Fitting a nanobody to the strands and loops of an N-acetyltransferase

This site on an N-acetyltransferase from a Trueperaceae bacterium poses a problem of mixed chemistry. Its strands and loops set greasy methionine, valine and leucine side chains beside histidines and charged groups. A nanobody has to cover the former while leaving the latter with hydrogen-bond partners or water.

The target sequence is: MSRASSSSEPEVKHNPAQQRFEIVLEEGTAVLVYMKVGDTLIFHHTEVPEALEGKGLASLLAKTGLDFVRENHITAGALCPFVKGYVEKHPEYQDLIKLRH

The starting nanobody is: QVQLVESGGRLVQTGGSLRLSCAASGDISGIRFYGWFRQAPGKEREFVAAIIVRGGGPYYADSVAGRFTISRDNAKNTVALQMNSLKPEDTAIYYCAAVVFIHSVGPKEYWGQGTQVTVSS

Computed backbone of the complex, before any changes:
């Protein structure tokens, strides 16, 4: 099946081989990158290409990654500033966070 | 390519202190994050501490917060882990890691060979 080329319908893919969640669009790829250590996903990098800024992609990536952590009964580390800020605004994820500042 | 070489691991008594060092060489300009990780026999590797090159931190695992300090010396391209108030449960092989984000398709992790820390009771 061909992928829709519209930028208004972003899909988050989990790429375990590259240890990232990604949104692939014509204008670029937004990513949330982690390092898996034991039963913890350490989110250490969020990047959204300049052309894709302002579309809520980083929030969608963070939500998807944190929901994955909850669904798999594991924990998270919020090392990147975006995910740290996201968890501060969405306290329902705070019980998943294993690392402290 | 990045090379990481840890040093400083040894036998110490409970309550003692130890400083680990990690020297980074090679293509180090793209490193986004340095970390210390450890693995005890029969256990999975676990996070200890991290420092983000252009960002927040330092960050620590709950088990070491208040006892360990990660620091970075840009001039020497080294990352250190000062370990105080050591406990037998800190016994492990300690690994330095660096993560480079390659814009093309994702992260690349570089790991040292590890240095053994043994804390006797």
């Amino acid at each position: 099946m061909s992928r829709a080329s519209s930028s208004s319908e972003p899909e988050v893919k989990h790429n375990p081989a590259q240890q990232r969640f990604e949104i692939v669009l014509e204008e670029g790829t937004a990513v949330l990158v982690y390092m898996k250590v034991g039963d913890t996903l350490i989110f250490h990098h969020t990047e959204v290409p300049e052309a894709l800024e302002g579309k809520g992609l980083a929030s969608l990536l963070a939500k998807t990654g944190l929901d994955f952590v909850r669904e798999n009964h594991i924990t998270a580390g919020a090392l990147c500033p975006f995910v740290k800020g996201y968890v501060e605004k969405h306290p329902e994820y705070q019980d998943l966070i294993k690392l402290r500042h | 390519q990045v090379q990481l070489v840890e040093s400083g691991g040894r036998l110490v008594q409970t309550g003692g202190s130890l400083r680990l060092s990690c020297a980074a060489s090679g293509d180090i300009s793209g490193i986004r994050f340095y970390g210390w990780f450890r693995q005890a026999p029969g256990k999975e590797r676990e996070f200890v501490a991290a420092i983000i090159v252009r960002g927040g931190g330092p960050y620590y695992a709950d088990s070491v917060a208040g006892r360990f300090t990660i620091s970075r010396d840009n001039a020497k391209n080294t990352v250190a882990l000062q370990m105080n108030s050591l406990k037998p449960e800190d016994t492990a092989i300690y690994y330095c890691a660096a993560v480079v984000f390659i814009h093309s398709v994702g992260p690349k992790e570089y790991w040292g060979q590890g240095t053994q820390v043994t804390v006797s009771s």

All structures and outcomes here come from a prediction model, not from experiments. Numbering runs sequentially along each chain, without an antibody numbering scheme. Each mutant is compared with the baseline, the best design up to that point.

What does F33N+G106H do? The binder's Phe33, in CDR1, lies against the target's Met35, His44 and Leu79, while Gly106 in CDR3 has no regular partner. The mutant is far less likely to bind, by the model, and is dropped. It cannot be placed reliably on the target. Trading an aromatic ring for a small polar amide may be costly here, though either edit could be responsible.

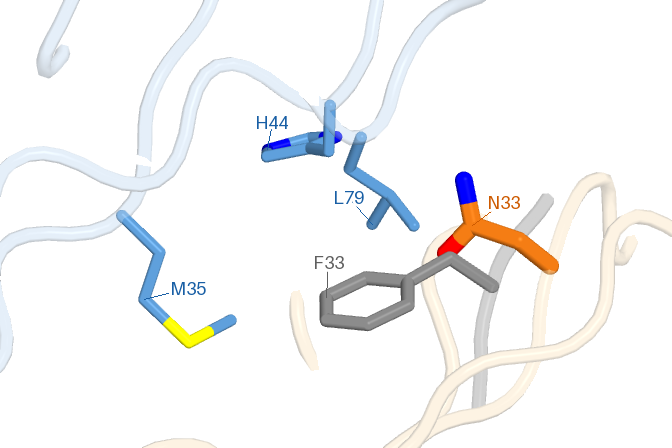
F33N near the target's Met35, His44 and Leu79, with the old side chain gray, the new one orange and target residues blue. Dashes in these pictures mark polar contacts in a single prediction; only those that persist from model to model count as bonds in the text.

How does G106Y fare, putting a ring on that unengaged CDR3 position? Predicted binding is unchanged, and the baseline stays. The tyrosine only grazes the target's Arg20, so there seems to be room here but little to gain.

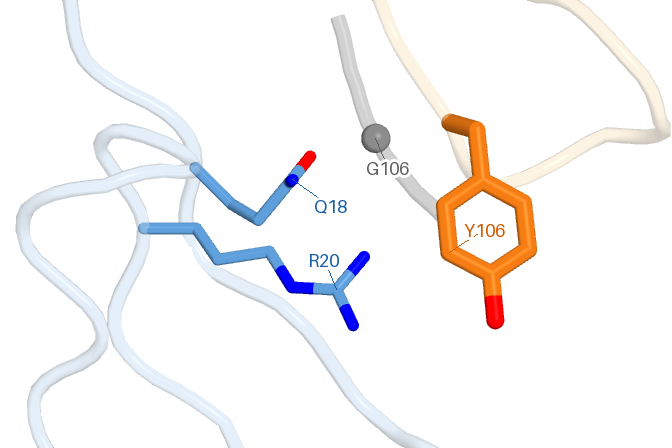
G106Y with the target's Gln18 and Arg20.

What about H103K+P107L, both in CDR3? The binder's His103 has no lasting contact, and Pro107 rests on the target's Val33. The pair is predicted to be harmful and is set aside. With no dependable model of the complex, the contacts cannot explain why.

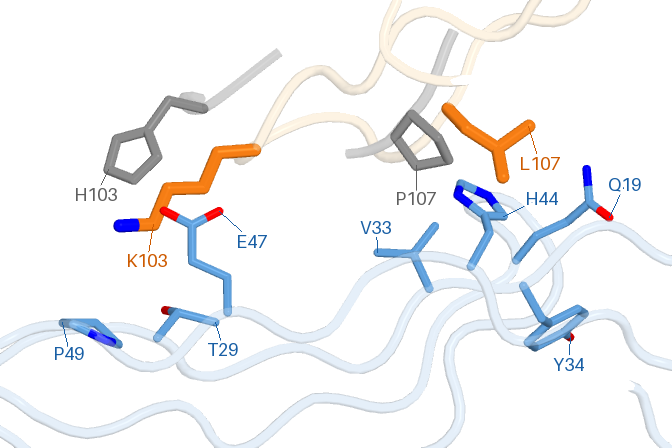
P107L and H103K, with target residues including Gln19, Val33, Tyr34 and Glu47.

Where does R32T+V99T lead? Arg32 in CDR1 hydrogen-bonds to the target's His45, and Val99 in CDR3 sits against the target's Met35. The edits are predicted to be tolerated, but are not kept. Both threonines lie by the target's His44, Thr32 only lightly, and the binder's Ile52 meets it too. These contacts may offset the ones lost.

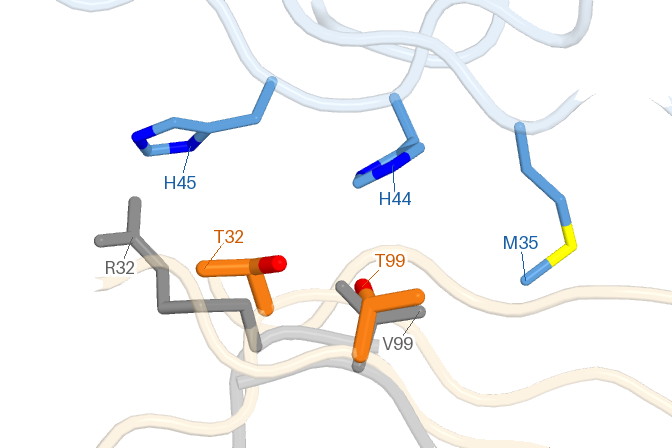
V99T and R32T with the target's Met35, His44 and His45.

What comes of G57S+V105I? Gly57 in CDR2 brushes the target's His101, and Val105 in CDR3 brushes its Gln18. Predicted binding is improved, and this mutant becomes the baseline. Ser57 still just skims the same histidine and Ile105 has no consistent partner, so the contacts leave the gain unexplained.

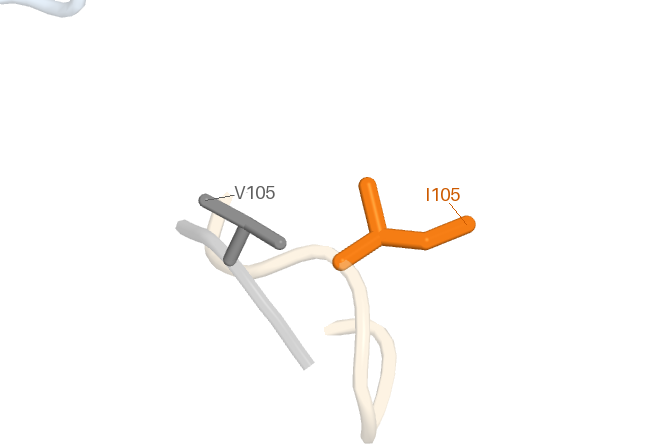
V105I, with the old binder laid onto the new pose and no target residue close enough to draw.

How does R32H+S104P compare? The binder's Arg32 leans on and hydrogen-bonds to the target's His45, while Ser104 in CDR3 makes no stable contact. The pair is predicted to be advantageous and is carried forward. His32 lies against the target's His44 and hydrogen-bonds to its backbone, and the backbone of Pro104 bonds to the target's Gln18. A compact ring may suit this spot, or proline may steady the loop, but the two effects cannot be separated.

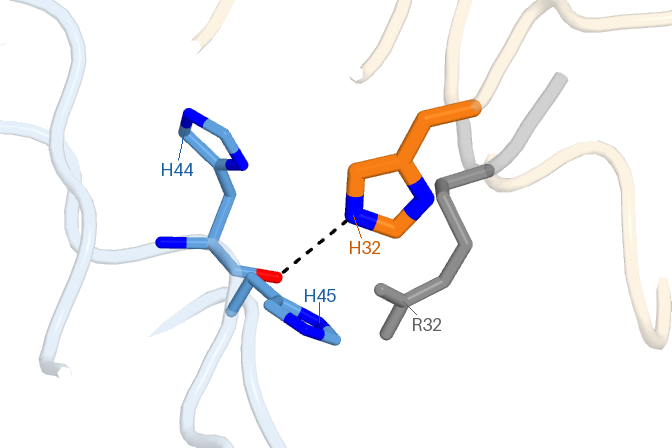
R32H with the target's His44 and His45.

What happens with F33L+H103S? The binder's Phe33 still spans the target's Met35, His44 and Leu79, and His103 just reaches the target's Glu47. Predicted binding is reduced, so the baseline holds. Leu33 retains only His44, Ser103 finds no partner, and the binder's Asp62 loses its salt bridge to the target's Arg100. Leucine is probably too small to span the patch, although it is not the only change.

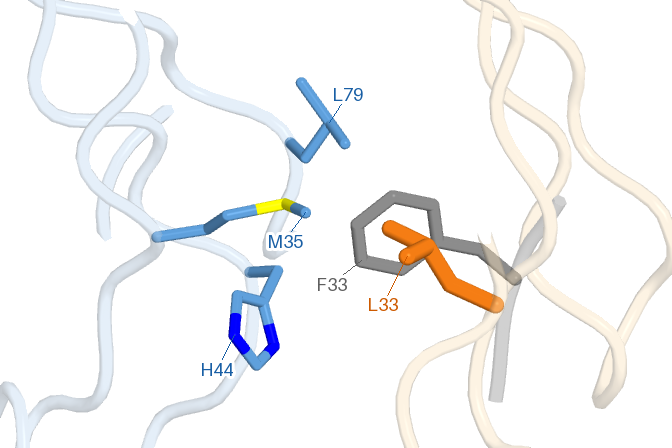
F33L with the target's Met35, His44 and Leu79.

Does I28T matter? Ile28 in CDR1 makes no sustained contact with the target. The edit is predicted to be harmless and is not adopted. Threonine is equally uninvolved, as suits a position outside the interface.

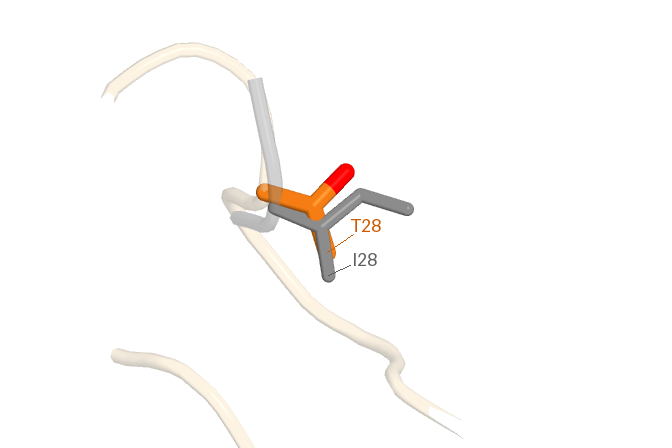
I28T, with no target residue close enough to draw.

What is the effect of Y59E+P104A? Tyr59 in CDR2 rests against the target's Leu79 and His101, and the binder's Pro104 has its backbone bond to the target's Gln18. The mutant is about as likely to bind, by the model, and the baseline remains. Glu59 keeps both neighbors, reaches the target's Leu99, forms a salt bridge with its Lys84 and hydrogen-bonds to its His101 backbone. These gains may simply balance the loss of the ring. Ala104 keeps the Gln18 bond, which therefore does not require proline.

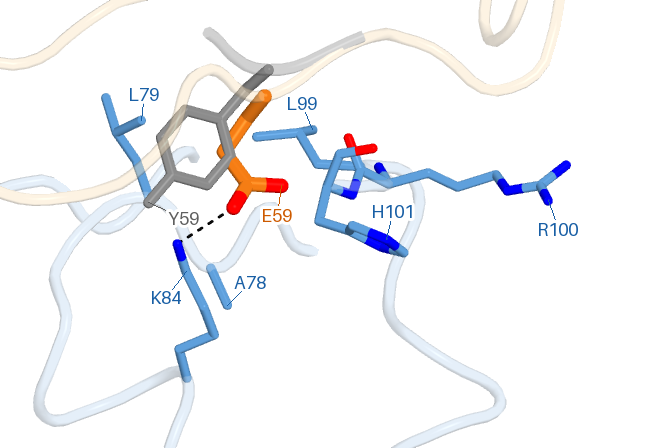
Y59E with target residues including Leu79, Lys84, Leu99 and His101.

How does F101L turn out? Phe101 in CDR3 sits against the target's His45. The edit is predicted to be helpful and joins the baseline. Leucine keeps that contact, while the binder's Pro107 picks up the target's Gln19 and the binder's Asp62 meets the target's Lys98. A smaller hydrophobic side chain may let the nanobody settle more closely.

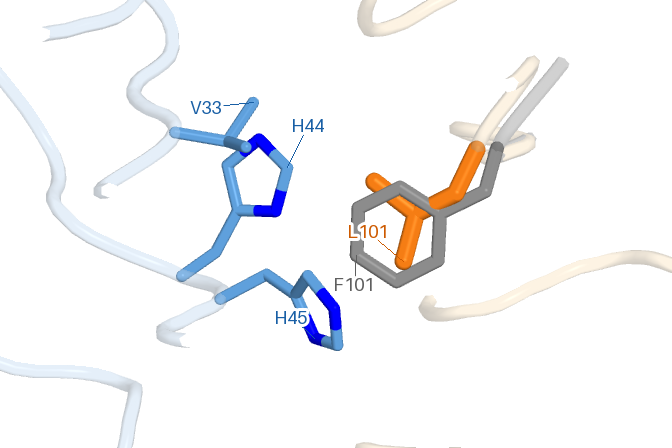
F101L with the target's Val33, His44 and His45.

What about two tyrosines, S57Y+L101Y? The binder's Ser57 is in faint contact with the target's His101, and its Leu101 lies on the target's His45. The mutant is less likely to bind, by the model, and is discarded. Tyr57 now presses on the target's His101, and Tyr101 covers the target's Val33 and His45. However, the binder's Tyr59 loses a hydrogen bond to the target's Leu79 backbone, and its Pro107 leaves Gln19. Extra bulk at either position may shift the fit.

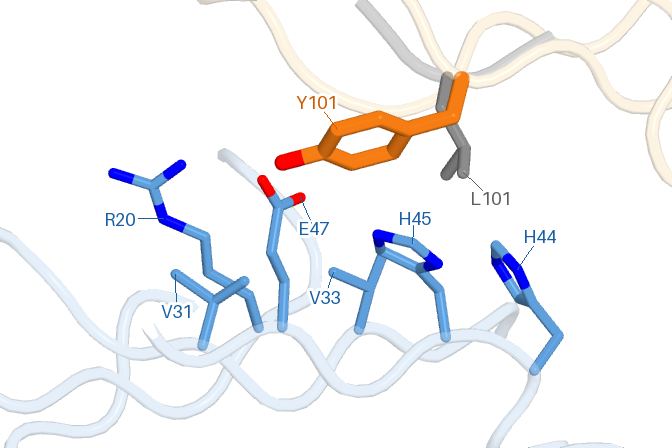
L101Y with target residues including Val33, His44 and His45.

What does Y59R bring? In this baseline, the binder's Tyr59 touches the target's Leu79 and His101 and hydrogen-bonds to the Leu79 backbone. The edit is predicted to be damaging and is not retained. Arginine bonds to the backbone of the target's Ala78 and reaches its Leu79 and Leu99, but also brings a positive charge next to its Lys84. Repulsion is a plausible cause, since the mutant with glutamate here held level.

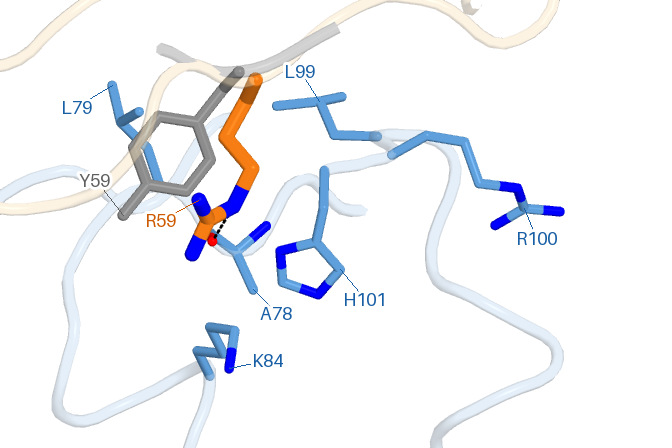
Y59R with target residues including Ala78, Leu79, Lys84 and Leu99.

What does a single added hydroxyl, F33Y, do? The binder's Phe33 again starts out touching the target's Met35, His44 and Leu79. Predicted binding is sharply reduced, and phenylalanine stays. Tyrosine keeps His44 and Leu79 but loses Met35. The hydroxyl may be too bulky or too polar for this niche, displacing the ring.

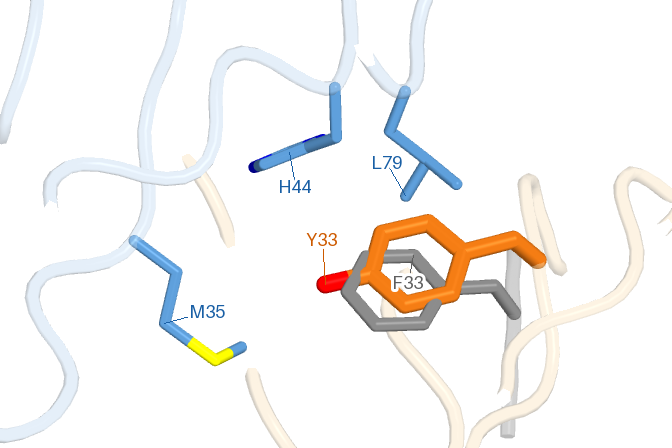
F33Y with the target's Met35, His44 and Leu79.

What follows from replacing two prolines, P58T+P107S? Pro58 in CDR2 skims the target's His101, and Pro107 in CDR3 rests on its Gln19 and Val33. The mutant is more likely to bind, by the model, and takes over as the baseline. Both new side chains make only glancing contacts. The binder's Ile105, though, now lies on the target's Val31 and forms a backbone hydrogen bond with its Arg20, as Pro104 gives up such a bond. A more flexible CDR3 may allow this shift, but neither edit is tested alone.

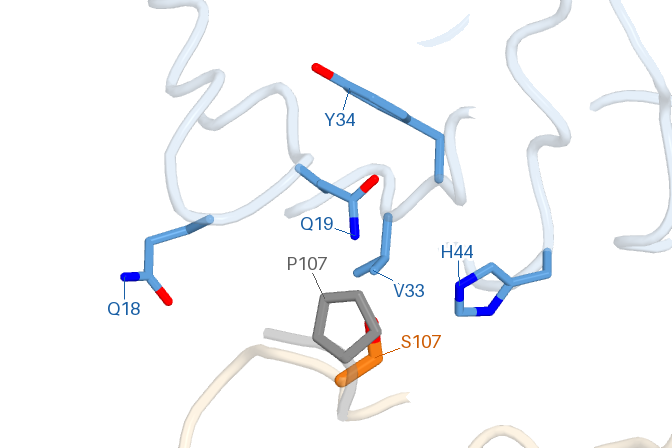
P107S with target residues including Gln19, Val33, Tyr34 and His44.

How does E109N fare? Glu109 in CDR3 hydrogen-bonds to the target's Gln19 and touches its Met35. Predicted binding is essentially unchanged, and glutamate is kept. The shorter asparagine holds on to Met35 without the hydrogen bond, suggesting that the bond contributes little.

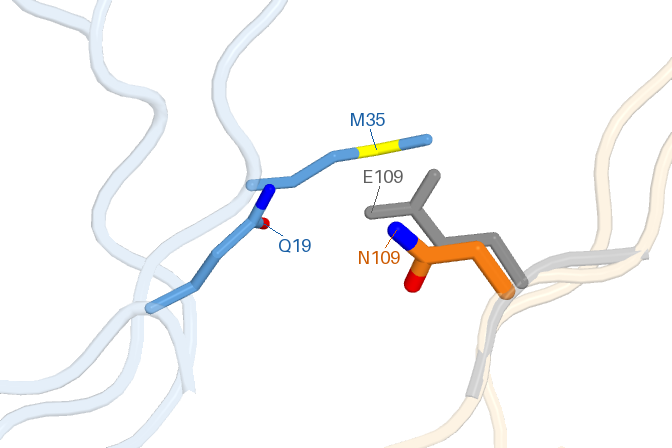
E109N with the target's Gln19 and Met35.

And what of F33L+E109N? The binder's Phe33 contacts the target's Met35, His44 and Leu79, and its Glu109 contacts Gln19 and Met35. The pair is predicted to be harmful, leaving the baseline in place. Asn109 behaves as before, and Leu33 again keeps only the target's His44. Because E109N alone is neutral, the leucine is the likely cause.

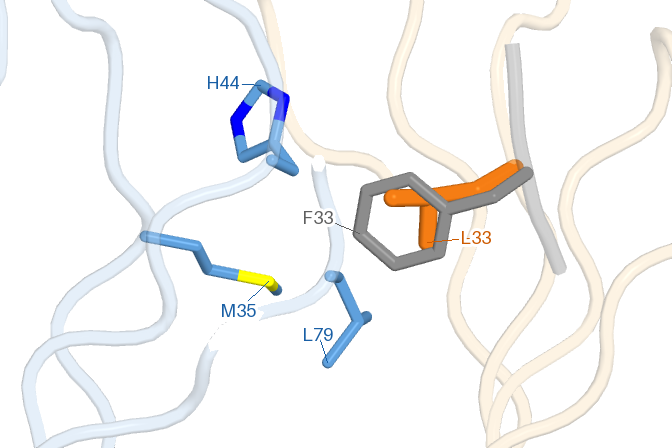
F33L with the target's Met35, His44 and Leu79.

The best design overall carries R32H+G57S+P58T+F101L+S104P+V105I+P107S. By the model, it is far more likely to bind than the starting nanobody, and its interface is predicted with confidence.

Its sequence is: QVQLVESGGRLVQTGGSLRLSCAASGDISGIHFYGWFRQAPGKEREFVAAIIVRGGSTYYADSVAGRFTISRDNAKNTVALQMNSLKPEDTAIYYCAAVVLIHPIGSKEYWGQGTQVTVSS

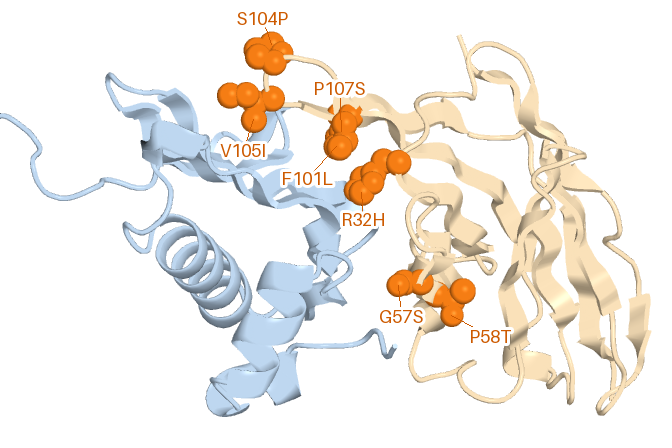
The final complex, with the target pale blue, the binder pale orange and side chains that differ from the start as orange spheres.

The predictions favor a binder that covers the target's Met35, His44 and Leu79 with phenylalanine at position 33. Every replacement tried there loses ground, and both leucine and tyrosine lose touch with Met35. The binder's Phe37, Val99 and Trp111 also surround that methionine. Further along, the binder's Phe47 covers the target's Ile42 and Leu99, and its Tyr60 and Asp62 hold Arg100 through a backbone bond and a salt bridge, although none of these three binder positions is varied.

Against the target's His45, the model prefers leucine to phenylalanine at binder position 101. Tyrosine suits position 59, and glutamate appears acceptable there. His32 beside the target's His44, Ile105 on its Thr29 and Val31, and a small Ser107 all belong to favored designs, but each arrives with a second edit. The predictions argue against a smaller or more polar residue at binder position 33, a positive charge facing the target's Lys84, and tyrosines at binder positions 57 and 101 together.